# Interface swaps in an antibody Fv against a Mesorhizobium DUF982 protein

Target, a DUF982 domain-containing protein from an unclassified Mesorhizobium (possibly one domain of it): MATHWFSPPVYVRTDRPGVTYGCNSVEGAAEELLKWTKMGPKWRKAVQVCIDAVEDRATPEEARKAFEAAAKEEGMLLPQ

Starting Fv: VH: QVQLKQSGPGLVQPSQSLSITCTVSGFSSTYALDHWVRQSPGKGLEWLGVIYSFGYARYNTPFTSRLSINKDNSKSQVFFKMNSLQSNDTAIYYCARYNINIHRGETYWGQGTLVTVSA VL: DILLTQSPVILSVSPGERVSFSCRASQSIGDEVHWYQQRTNGSPRLLIKYASTLASGIPSRFSGSGSGTDFTLSINSVESEDIADYYCQQIFSIPLTFGAGTKLELK

Backbone model:
Amino acid sequence: MATHWFSPPVYVRTDRPGVTYGCNSVEGAAEELLKWTKMGPKWRKAVQVCIDAVEDRATPEEARKAFEAAAKEEGMLLPQ
Amino acid sequence: QVQLKQSGPGLVQPSQSLSITCTVSGFSSTYALDHWVRQSPGKGLEWLGVIYSFGYARYNTPFTSRLSINKDNSKSQVFFKMNSLQSNDTAIYYCARYNINIHRGETYWGQGTLVTVSA
Amino acid sequence: DILLTQSPVILSVSPGERVSFSCRASQSIGDEVHWYQQRTNGSPRLLIKYASTLASGIPSRFSGSGSGTDFTLSINSVESEDIADYYCQQIFSIPLTFGAGTKLELK
Repeated sequence: MATHWFSPPVYVRTDRPGVTYGCNSVEGAAEELLKWTKMGPKWRKAVQVCIDAVEDRATPEEARKAFEAAAKEEGMLLPQ
Repeated sequence: QVQLKQSGPGLVQPSQSLSITCTVSGFSSTYALDHWVRQSPGKGLEWLGVIYSFGYARYNTPFTSRLSINKDNSKSQVFFKMNSLQSNDTAIYYCARYNINIHRGETYWGQGTLVTVSA
Repeated sequence: DILLTQSPVILSVSPGERVSFSCRASQSIGDEVHWYQQRTNGSPRLLIKYASTLASGIPSRFSGSGSGTDFTLSINSVESEDIADYYCQQIFSIPLTFGAGTKLELK
């Protein structure tokens, strides 16, 4: 269960056409990142920050920003 | 000082399962991506799958129905299991640890496990 | 899947010569290529990460270059210990893929 939430949500498209996800937790962001196929620089940073945030070495806001950047890099980011 | 030590059987009968344990020492599993790769004369190096730090696994499409990768971070172990082996699965099987740290991305490989599936 | 085409299949050279190994990707992958050396009976050994960064403990005679689709591994003065197979790997997206390799041998 998500214990490290953030706001506002980061909205991303999924692998199912027309299905979107409003991500509002570090745990949710980590699960979503691990479904993606590209492992670019922003993705690598986001995975690292999410691991740190789950272990309270980073803030949920830092994870949200990193996840948003990774979503943009992957072409998954949607407007709010 | 980083070591990946592999264990598991070398000779397998057709349709049997293969199990390999990769034990990692010398580096933390915190940012680890643990990959499995096999190498055969006919196909060269072939990526099989990965398990991420949260225990989520991804498999190469041809293997999704018969491959399972799991881990135990408290023992620094990664477990590879592949079912229904046939002669064309004869290969050297490797575990490889990739560190995701954006400044120090390092990759370390196990010694390999030769798996021979009798015809 | 991203195809990596390595050329040539075999390089035969004398000690001290400069050699280059080619890897071409079927699509642009930025700098997301690793290079490996594999000696007979050995495991793959990381030489170059992210196209151009020398891996820890690798002699400076090895270098890498390229981005996009065309990547090159170079040895500026081949030594007898460099006899091995050399592979490129793309780490841009899963499934990860390898080239078929180039064998380096001495004349």

The site comprised two target helices and the loop between them, W36 to G40. In the starting model, VH covered a hydrophobic patch around target L34, W43 and I51. VL lay along the loop and also reached target R44.

Binder residues are marked VH or VL, and unmarked residues are the target's. Numbering is sequential along each chain. Every structure and binding outcome here was predicted by computation, not measured.

## 1. VH Y52N/R58H/I100L

There was reason to expect that VH Y52N/R58H/I100L would bind far more weakly than the starting design. Originally, VH Y52 rested against L34 and W43, VH R58 hydrogen-bonded to the backbone from L34 to W36, and VH I100 touched W43 and R44. The variant could not be placed reliably, leaving the cause unclear.

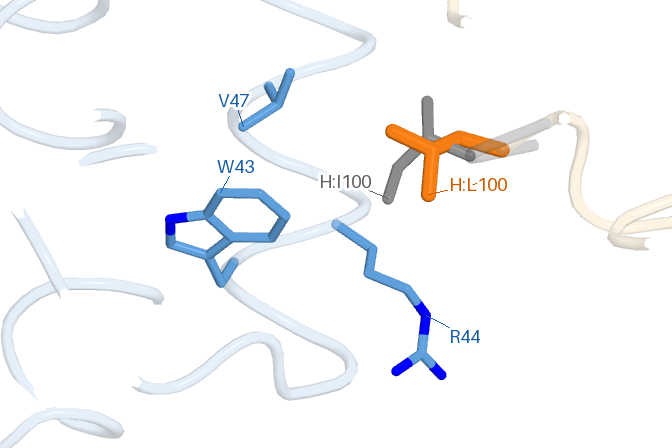
VH I100L overlaid on the earlier pose, with the old side chain gray, the new one orange, and target W43, R44 and V47 blue. Here and below, any dashes link polar atoms that lie close in one sampled model; the description keeps to bonds found in a majority of the models.

## 2. VH Y31L/R58H/I100L

With VH Y31L/R58H/I100L in the starting design, predicted binding went down sharply. VH Y31, in CDR-H1, had lain against Q48, I51 and D52 and hydrogen-bonded to D52. A leucine side chain cannot make that bond, but no dependable pose emerged to show which swap mattered.

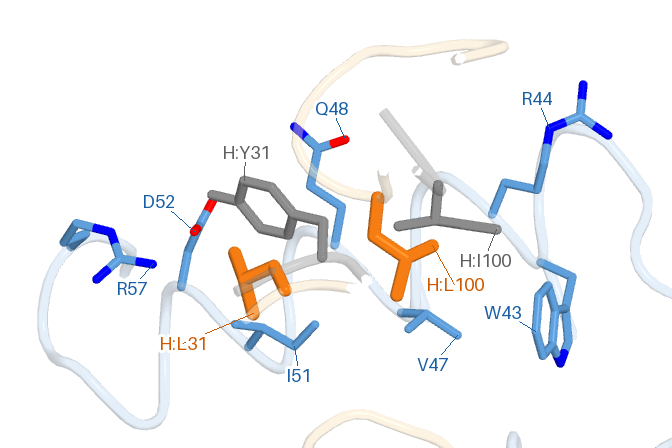
VH Y31L/I100L overlaid on the earlier pose, near target W43, R44, Q48, I51 and D52.

## 3. VL F92Y/I94R

Checked in silico, VL F92Y/I94R looked like an upgrade on the start. Both CDR-L3 positions kept their packing and their backbone hydrogen bonds to the target loop. VL R94 added a bond to the W36 backbone, while VH R58 let go of K35 and W36. Arginine is a long hydrogen-bond donor that plausibly suited the loop's carbonyls, although neither swap was tested alone. Both were carried forward in the current lead.

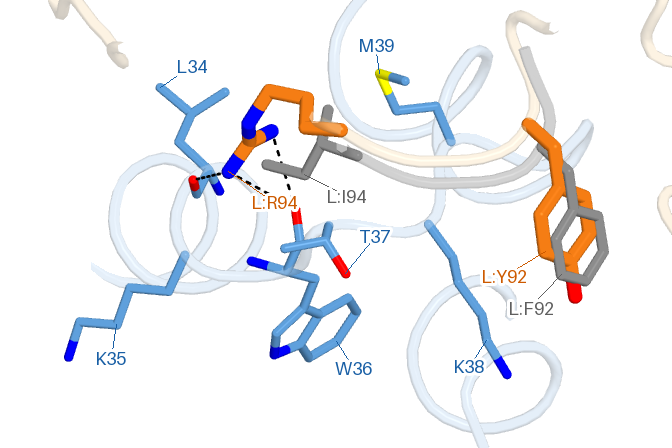
VL F92Y/I94R beside target residues L34 to M39.

## 4. VH R58H/I100L

The takeaway for VH R58H/I100L was that predicted binding deteriorated against the current lead. VH H58 still bonded to the L34 backbone. In CDR-H3, VH L100 kept R44 and V47 but lost W43, and VH F54 lost C50. Isoleucine's branching may have fitted this patch better, though the histidine could also have contributed.

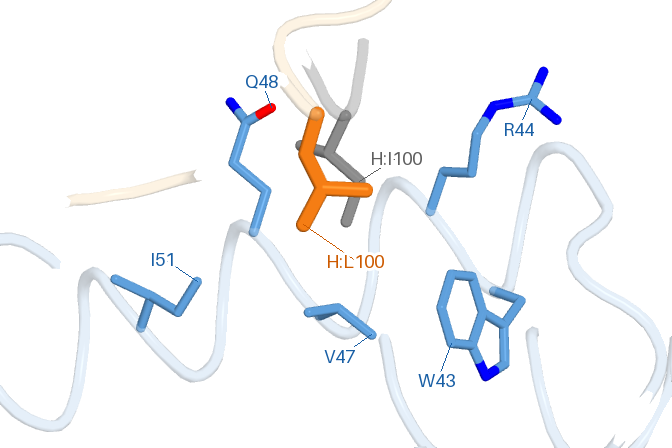
VH I100L beside target W43, R44 and V47.

## 5. VH Y31R/Y52K and VL Y92W

VH Y31R/Y52K with VL Y92W was expected to make binding much weaker. The model found no convincing arrangement for the complex. The VH tyrosines had covered I51, L34 and W43, where charged side chains would probably be costly to bury. The larger ring at VL 92, next to K38, could not be judged separately.

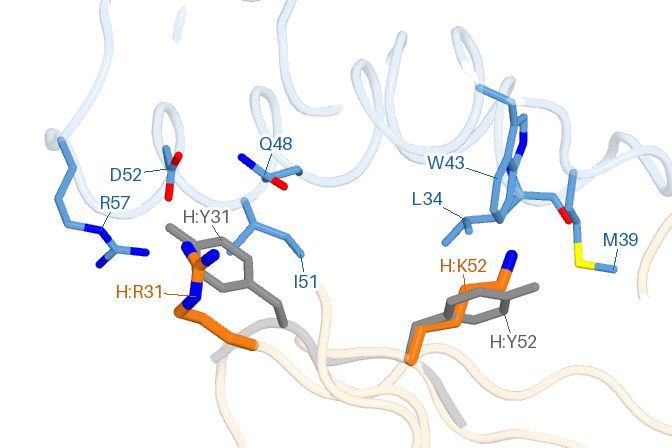
VH Y31R/Y52K overlaid on the earlier pose, near target L34, W43, I51 and D52.

## 6. VH R58E and VL Y92R

Making VH R58E and VL Y92R sent predicted binding far down. The pose was uncertain, so only the old contacts offered clues. Glutamate could not donate the hydrogen bond that VH R58 had made to the L34 backbone, and arginine at VL 92 may have been repelled by K38.

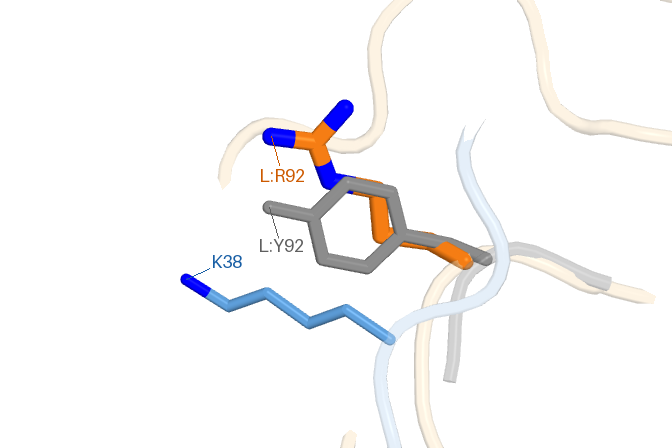
VL Y92R overlaid on the earlier pose, beside target K38.

## 7. VH Y31F/Y52L/R104D

In silico, VH Y31F/Y52L/R104D looked like a large downgrade. Lacking the hydroxyl, VH F31 lost the D52 bond and only grazed I51. VH L52 held L34 but no longer reached W43, while VH 104 had no lasting contact in either form. Reduced coverage of the helices, with no new hydrogen bond in return, was a likely cause.

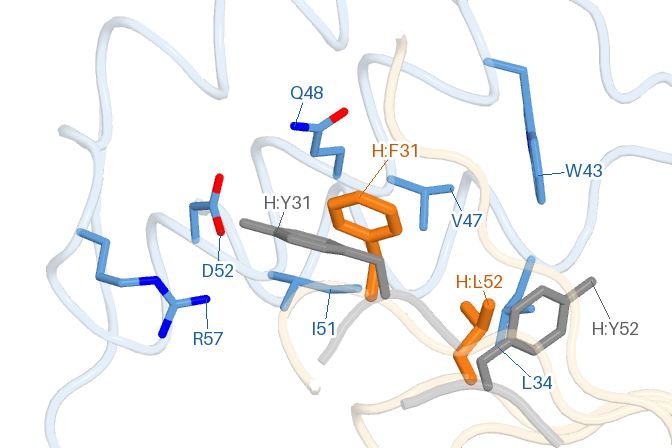
VH Y31F/Y52L among target L34, W43, Q48, I51 and D52.

## 8. VH R58Y/I100D

For VH R58Y/I100D, the takeaway was a steep fall in predicted binding. VH Y58 lost the L34 backbone bond, and VH D100 gave up the isoleucine's packing against W43, R44 and V47. Despite the nearby R44, aspartate formed no salt bridge, which suggested that this spot favored a nonpolar side chain. New contacts from VH I102 and VL I91 did not compensate.

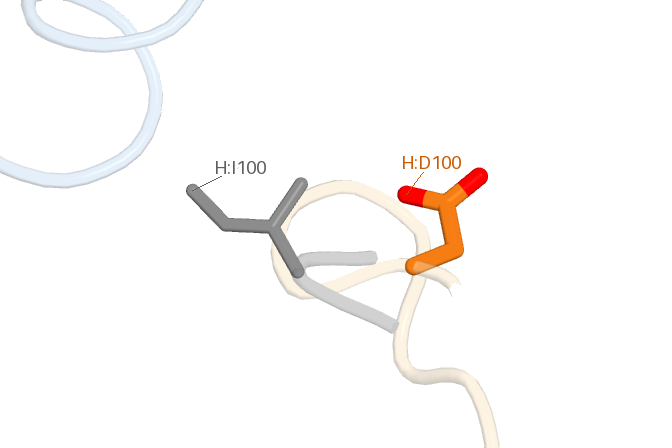
VH I100D, with the old binder overlaid on the new pose and no target residue near enough to draw.

## 9. VH Y31L/R104N

There were grounds to expect that VH Y31L/R104N would weaken binding greatly. VH L31 still met Q48 and I51 but lost D52, while VH T30 gained a hydrogen bond to target R57. VH 104 again made no stable contact. These modest changes did not fully explain so large a drop.

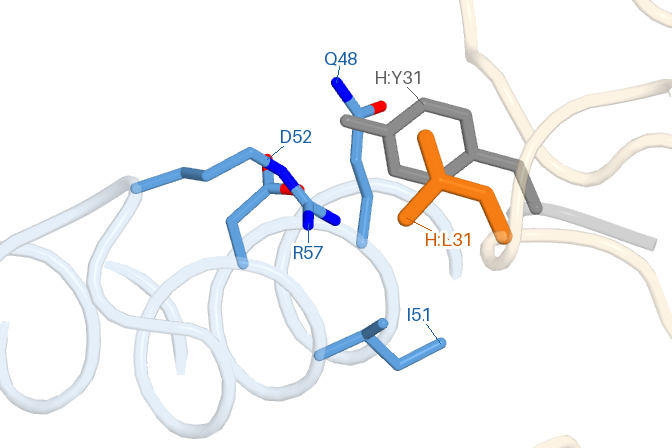
VH Y31L beside target Q48, I51, D52 and R57.

## 10. VH I100F and VL Y50M

With VH I100F and VL Y50M, modelled binding went down a long way. VH F100 kept W43 and V47 but lost R44. In CDR-L2, methionine also failed to replace the tyrosine's contact with R44. Stripping the packing from around that arginine may have been the main cost.

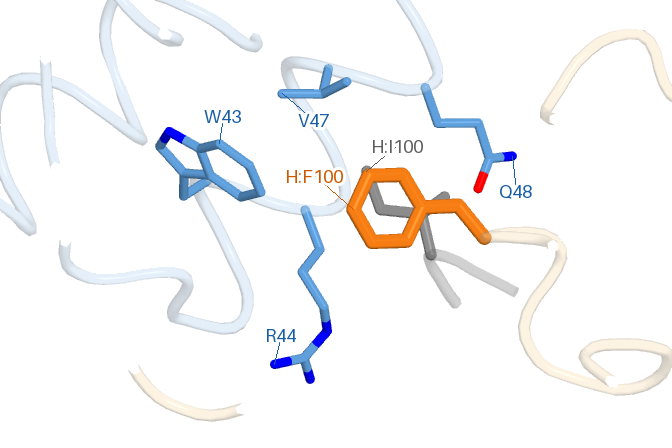
VH I100F beside target W43, R44, V47 and Q48.

## 11. VH S53K and VL Y92F

A computational check of VH S53K with VL Y92F pointed to a downgrade. Where serine had only brushed I51, VH K53 leaned on it and formed a salt bridge with E55. VL F92 kept the tyrosine's contacts, and VH F54 lost C50. The contacts did not readily explain the result: an added salt bridge was no guarantee of a better design.

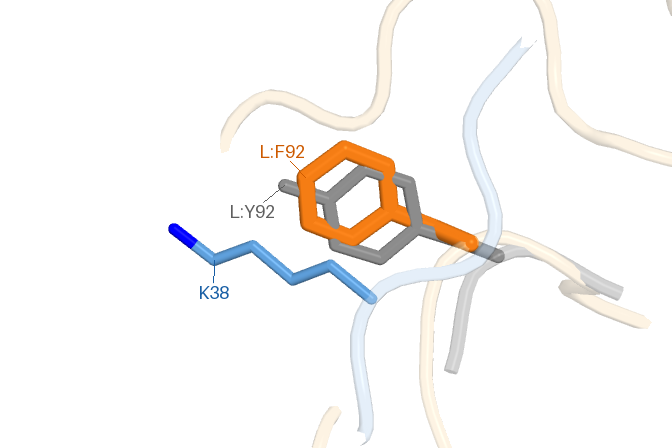
VL Y92F beside target K38.

## 12. VH I100L and VL E32A/R94L

The upshot of VH I100L with VL E32A/R94L was poorer predicted binding. R44 lost both its salt bridge to VL E32 and its packing against VH 100. VL L94 retained T37 and M39 but lost the W36 backbone bond. The pose shifted, taking VH Y31 away from Q48 and D52. Removing polar partners of R44 and the loop probably contributed.

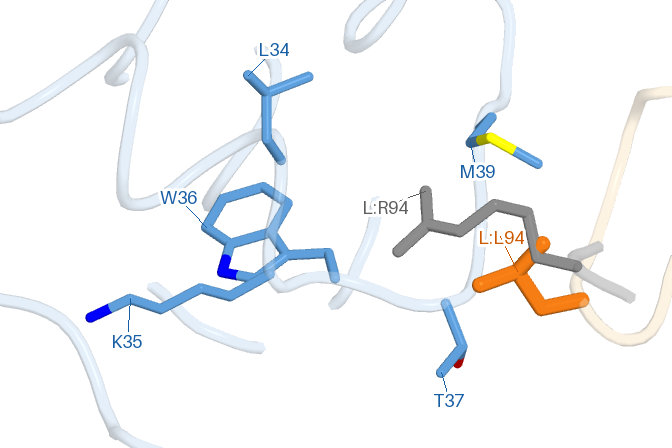
VL R94L beside target L34, W36, T37 and M39.

## 13. VH Y52N/Y56H and VL G30Y

There was reason to expect that VH Y52N/Y56H with VL G30Y would make binding stronger. In CDR-H2, VH N52 gave up W43 but stayed against L34 and bonded to its backbone. VH H56 traded L34 for E31 and K35, hydrogen-bonding to E31. In CDR-L1, VL Y30 reached P41, where glycine had made no regular contact.

The pose shifted, with VH R58 forming a salt bridge to D15 and VH Y31 leaving Q48 and D52. Smaller polar residues in CDR-H2 and a ring against proline may together have favored this seating. VH Y52N had also been in variant 1, so its value may depend on the surrounding residues. This variant became the current lead.

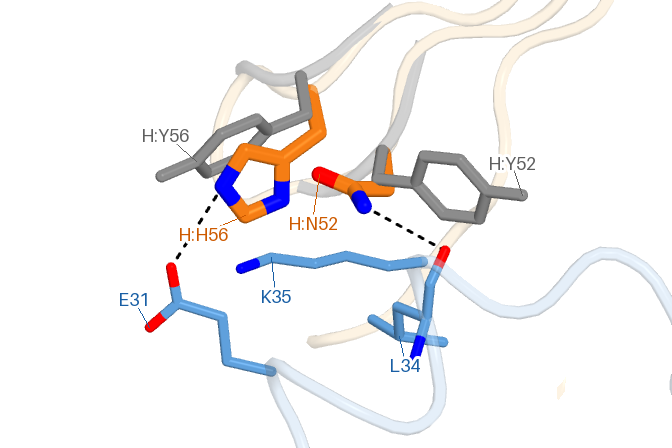
VH Y52N/Y56H near target E31, L34 and K35, with the old binder overlaid on the new pose.

## 14. VL Y92T/S93L/R94K

Putting VL Y92T/S93L/R94K into the current lead sharply lowered predicted binding. VL Y92 had come to cover K38, M39, G40 and E74, with a hydrogen bond to E74. Threonine kept only the backbone bond to M39. VL L93 gained packing and VL K94 preserved the arginine's contacts, making the missing ring the likeliest cause. The pose also moved, breaking the bond from VH N52 to L34.

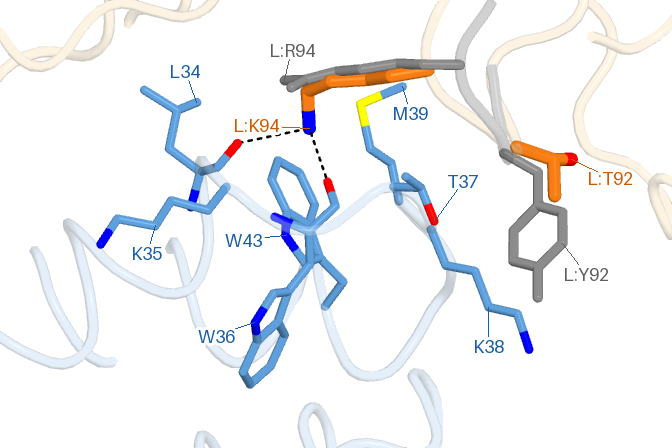
VL Y92T/R94K beside target L34 to M39 and W43.

## 15. VH N52W and VL Y92V

Checked in silico, VH N52W with VL Y92V looked like a major downgrade. VH W52 reached W43 and V47 but forfeited the L34 backbone bond, and VH H56 lost its bond to E31. VL V92 retained just the M39 backbone bond. The extra hydrophobic contact apparently could not repay these losses.

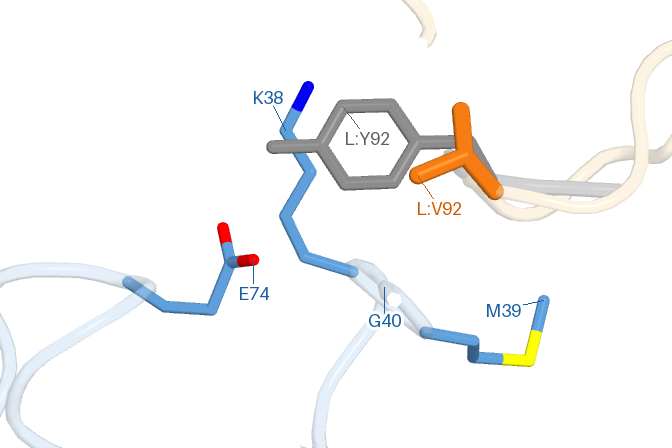
VL Y92V beside target K38, M39, G40 and E74.

## 16. VH N101D/G105E

The takeaway for VH N101D/G105E was that predicted binding improved. In CDR-H3, VH D101 turned glancing contacts into a hydrogen bond with Q48 and packing against I51. VH E105 formed a salt bridge with R44 where glycine had been out of contact, while VL D31 and VL E32 lost theirs. Acidic side chains plausibly suited the donor groups of Q48 and R44, though their separate effects were unknown. Both swaps joined the current lead.

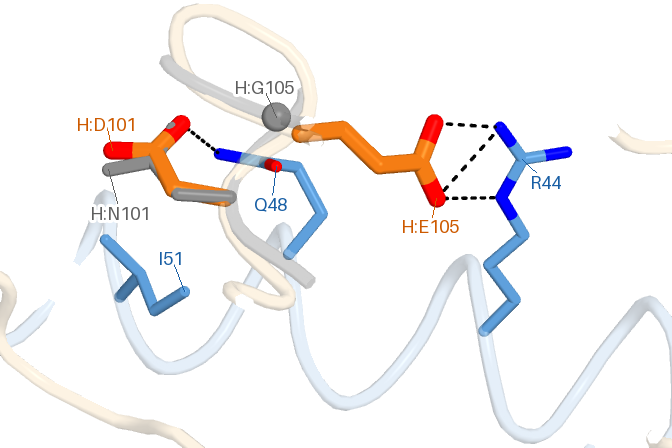
VH N101D/G105E beside target R44, Q48 and I51.

## 17. VH T30Y/L33Y

VH T30Y/L33Y was expected to leave binding far weaker. VH Y30 exchanged the threonine's hydrogen bond to E55 for contact with target R57. VH Y33 pressed against L34, W43 and V47, whereas leucine had only skimmed the target. The pose shifted and VH N52 lost its L34 bond, suggesting that the added bulk unseated its neighbors.

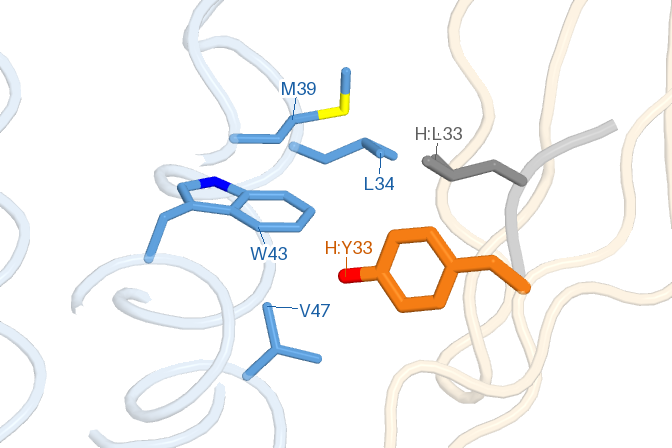
VH L33Y among target L34, M39, W43 and V47.

## 18. VH L33Y/H103Y and VL I91L

With VH L33Y/H103Y and VL I91L, computed binding dropped steeply. VH Y33 settled against W43 and V47, while VH 103 and VL 91 stayed marginal. As in variant 17, VH Y31 left A30 and L34, and VH N52 lost its backbone bond. The repeated pattern implicated the shared VH L33Y swap without isolating it.

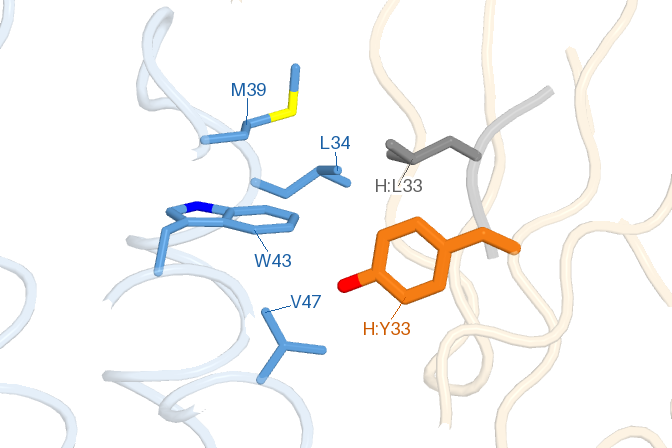
VH L33Y beside target L34, M39, W43 and V47.

## The final design

Variant 16 was the best overall and was predicted to bind far better than the start. It carried VH Y52N/Y56H/N101D/G105E and VL G30Y/F92Y/I94R.

Final Fv: VH: QVQLKQSGPGLVQPSQSLSITCTVSGFSSTYALDHWVRQSPGKGLEWLGVINSFGHARYNTPFTSRLSINKDNSKSQVFFKMNSLQSNDTAIYYCARYNIDIHREETYWGQGTLVTVSA VL: DILLTQSPVILSVSPGERVSFSCRASQSIYDEVHWYQQRTNGSPRLLIKYASTLASGIPSRFSGSGSGTDFTLSINSVESEDIADYYCQQIYSRPLTFGAGTKLELK

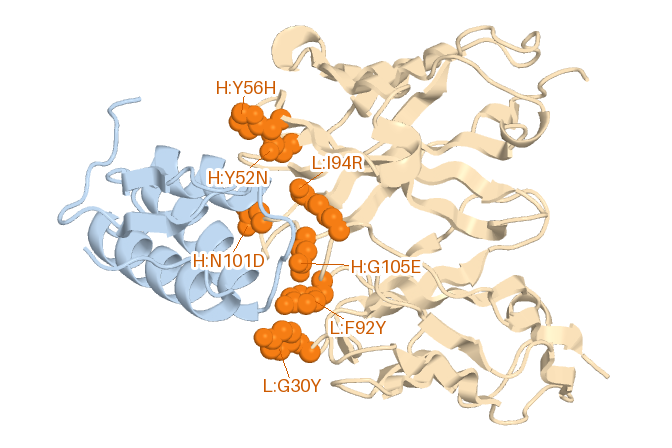
The whole final complex, with the target pale blue, the binder pale orange, and side chains that differ from the start as orange spheres.

## What this target wants from a binder

Since swaps always came in groups, these preferences are inferences. Along the target loop, the predictions favored backbone pairing with T37 and M39, supported by tyrosine at VL 92 and a long donor such as arginine at VL 94. A ring at VL 30 covered the adjoining P41.

On the helices, they favored aromatic VH Y31 and VH F54 over A30 and L34, with isoleucine at VH 100 against V47. Compact polar residues bordered this core: VH N52 for the L34 backbone, VH H56 for E31, VH D101 for Q48 and VH T30 for E55. R44 was best served by an acid, VH E105, plus the ring of VL Y50, while VH R58 paired with D15.

The predictions disfavored designs that put charge on the hydrophobic patch through VH 31, 52 or 100, removed the ring at VL 92, or stripped R44 of its partners. They also argued against tyrosine at VH 33 and tryptophan at VH 52, where extra packing came with lost hydrogen bonds.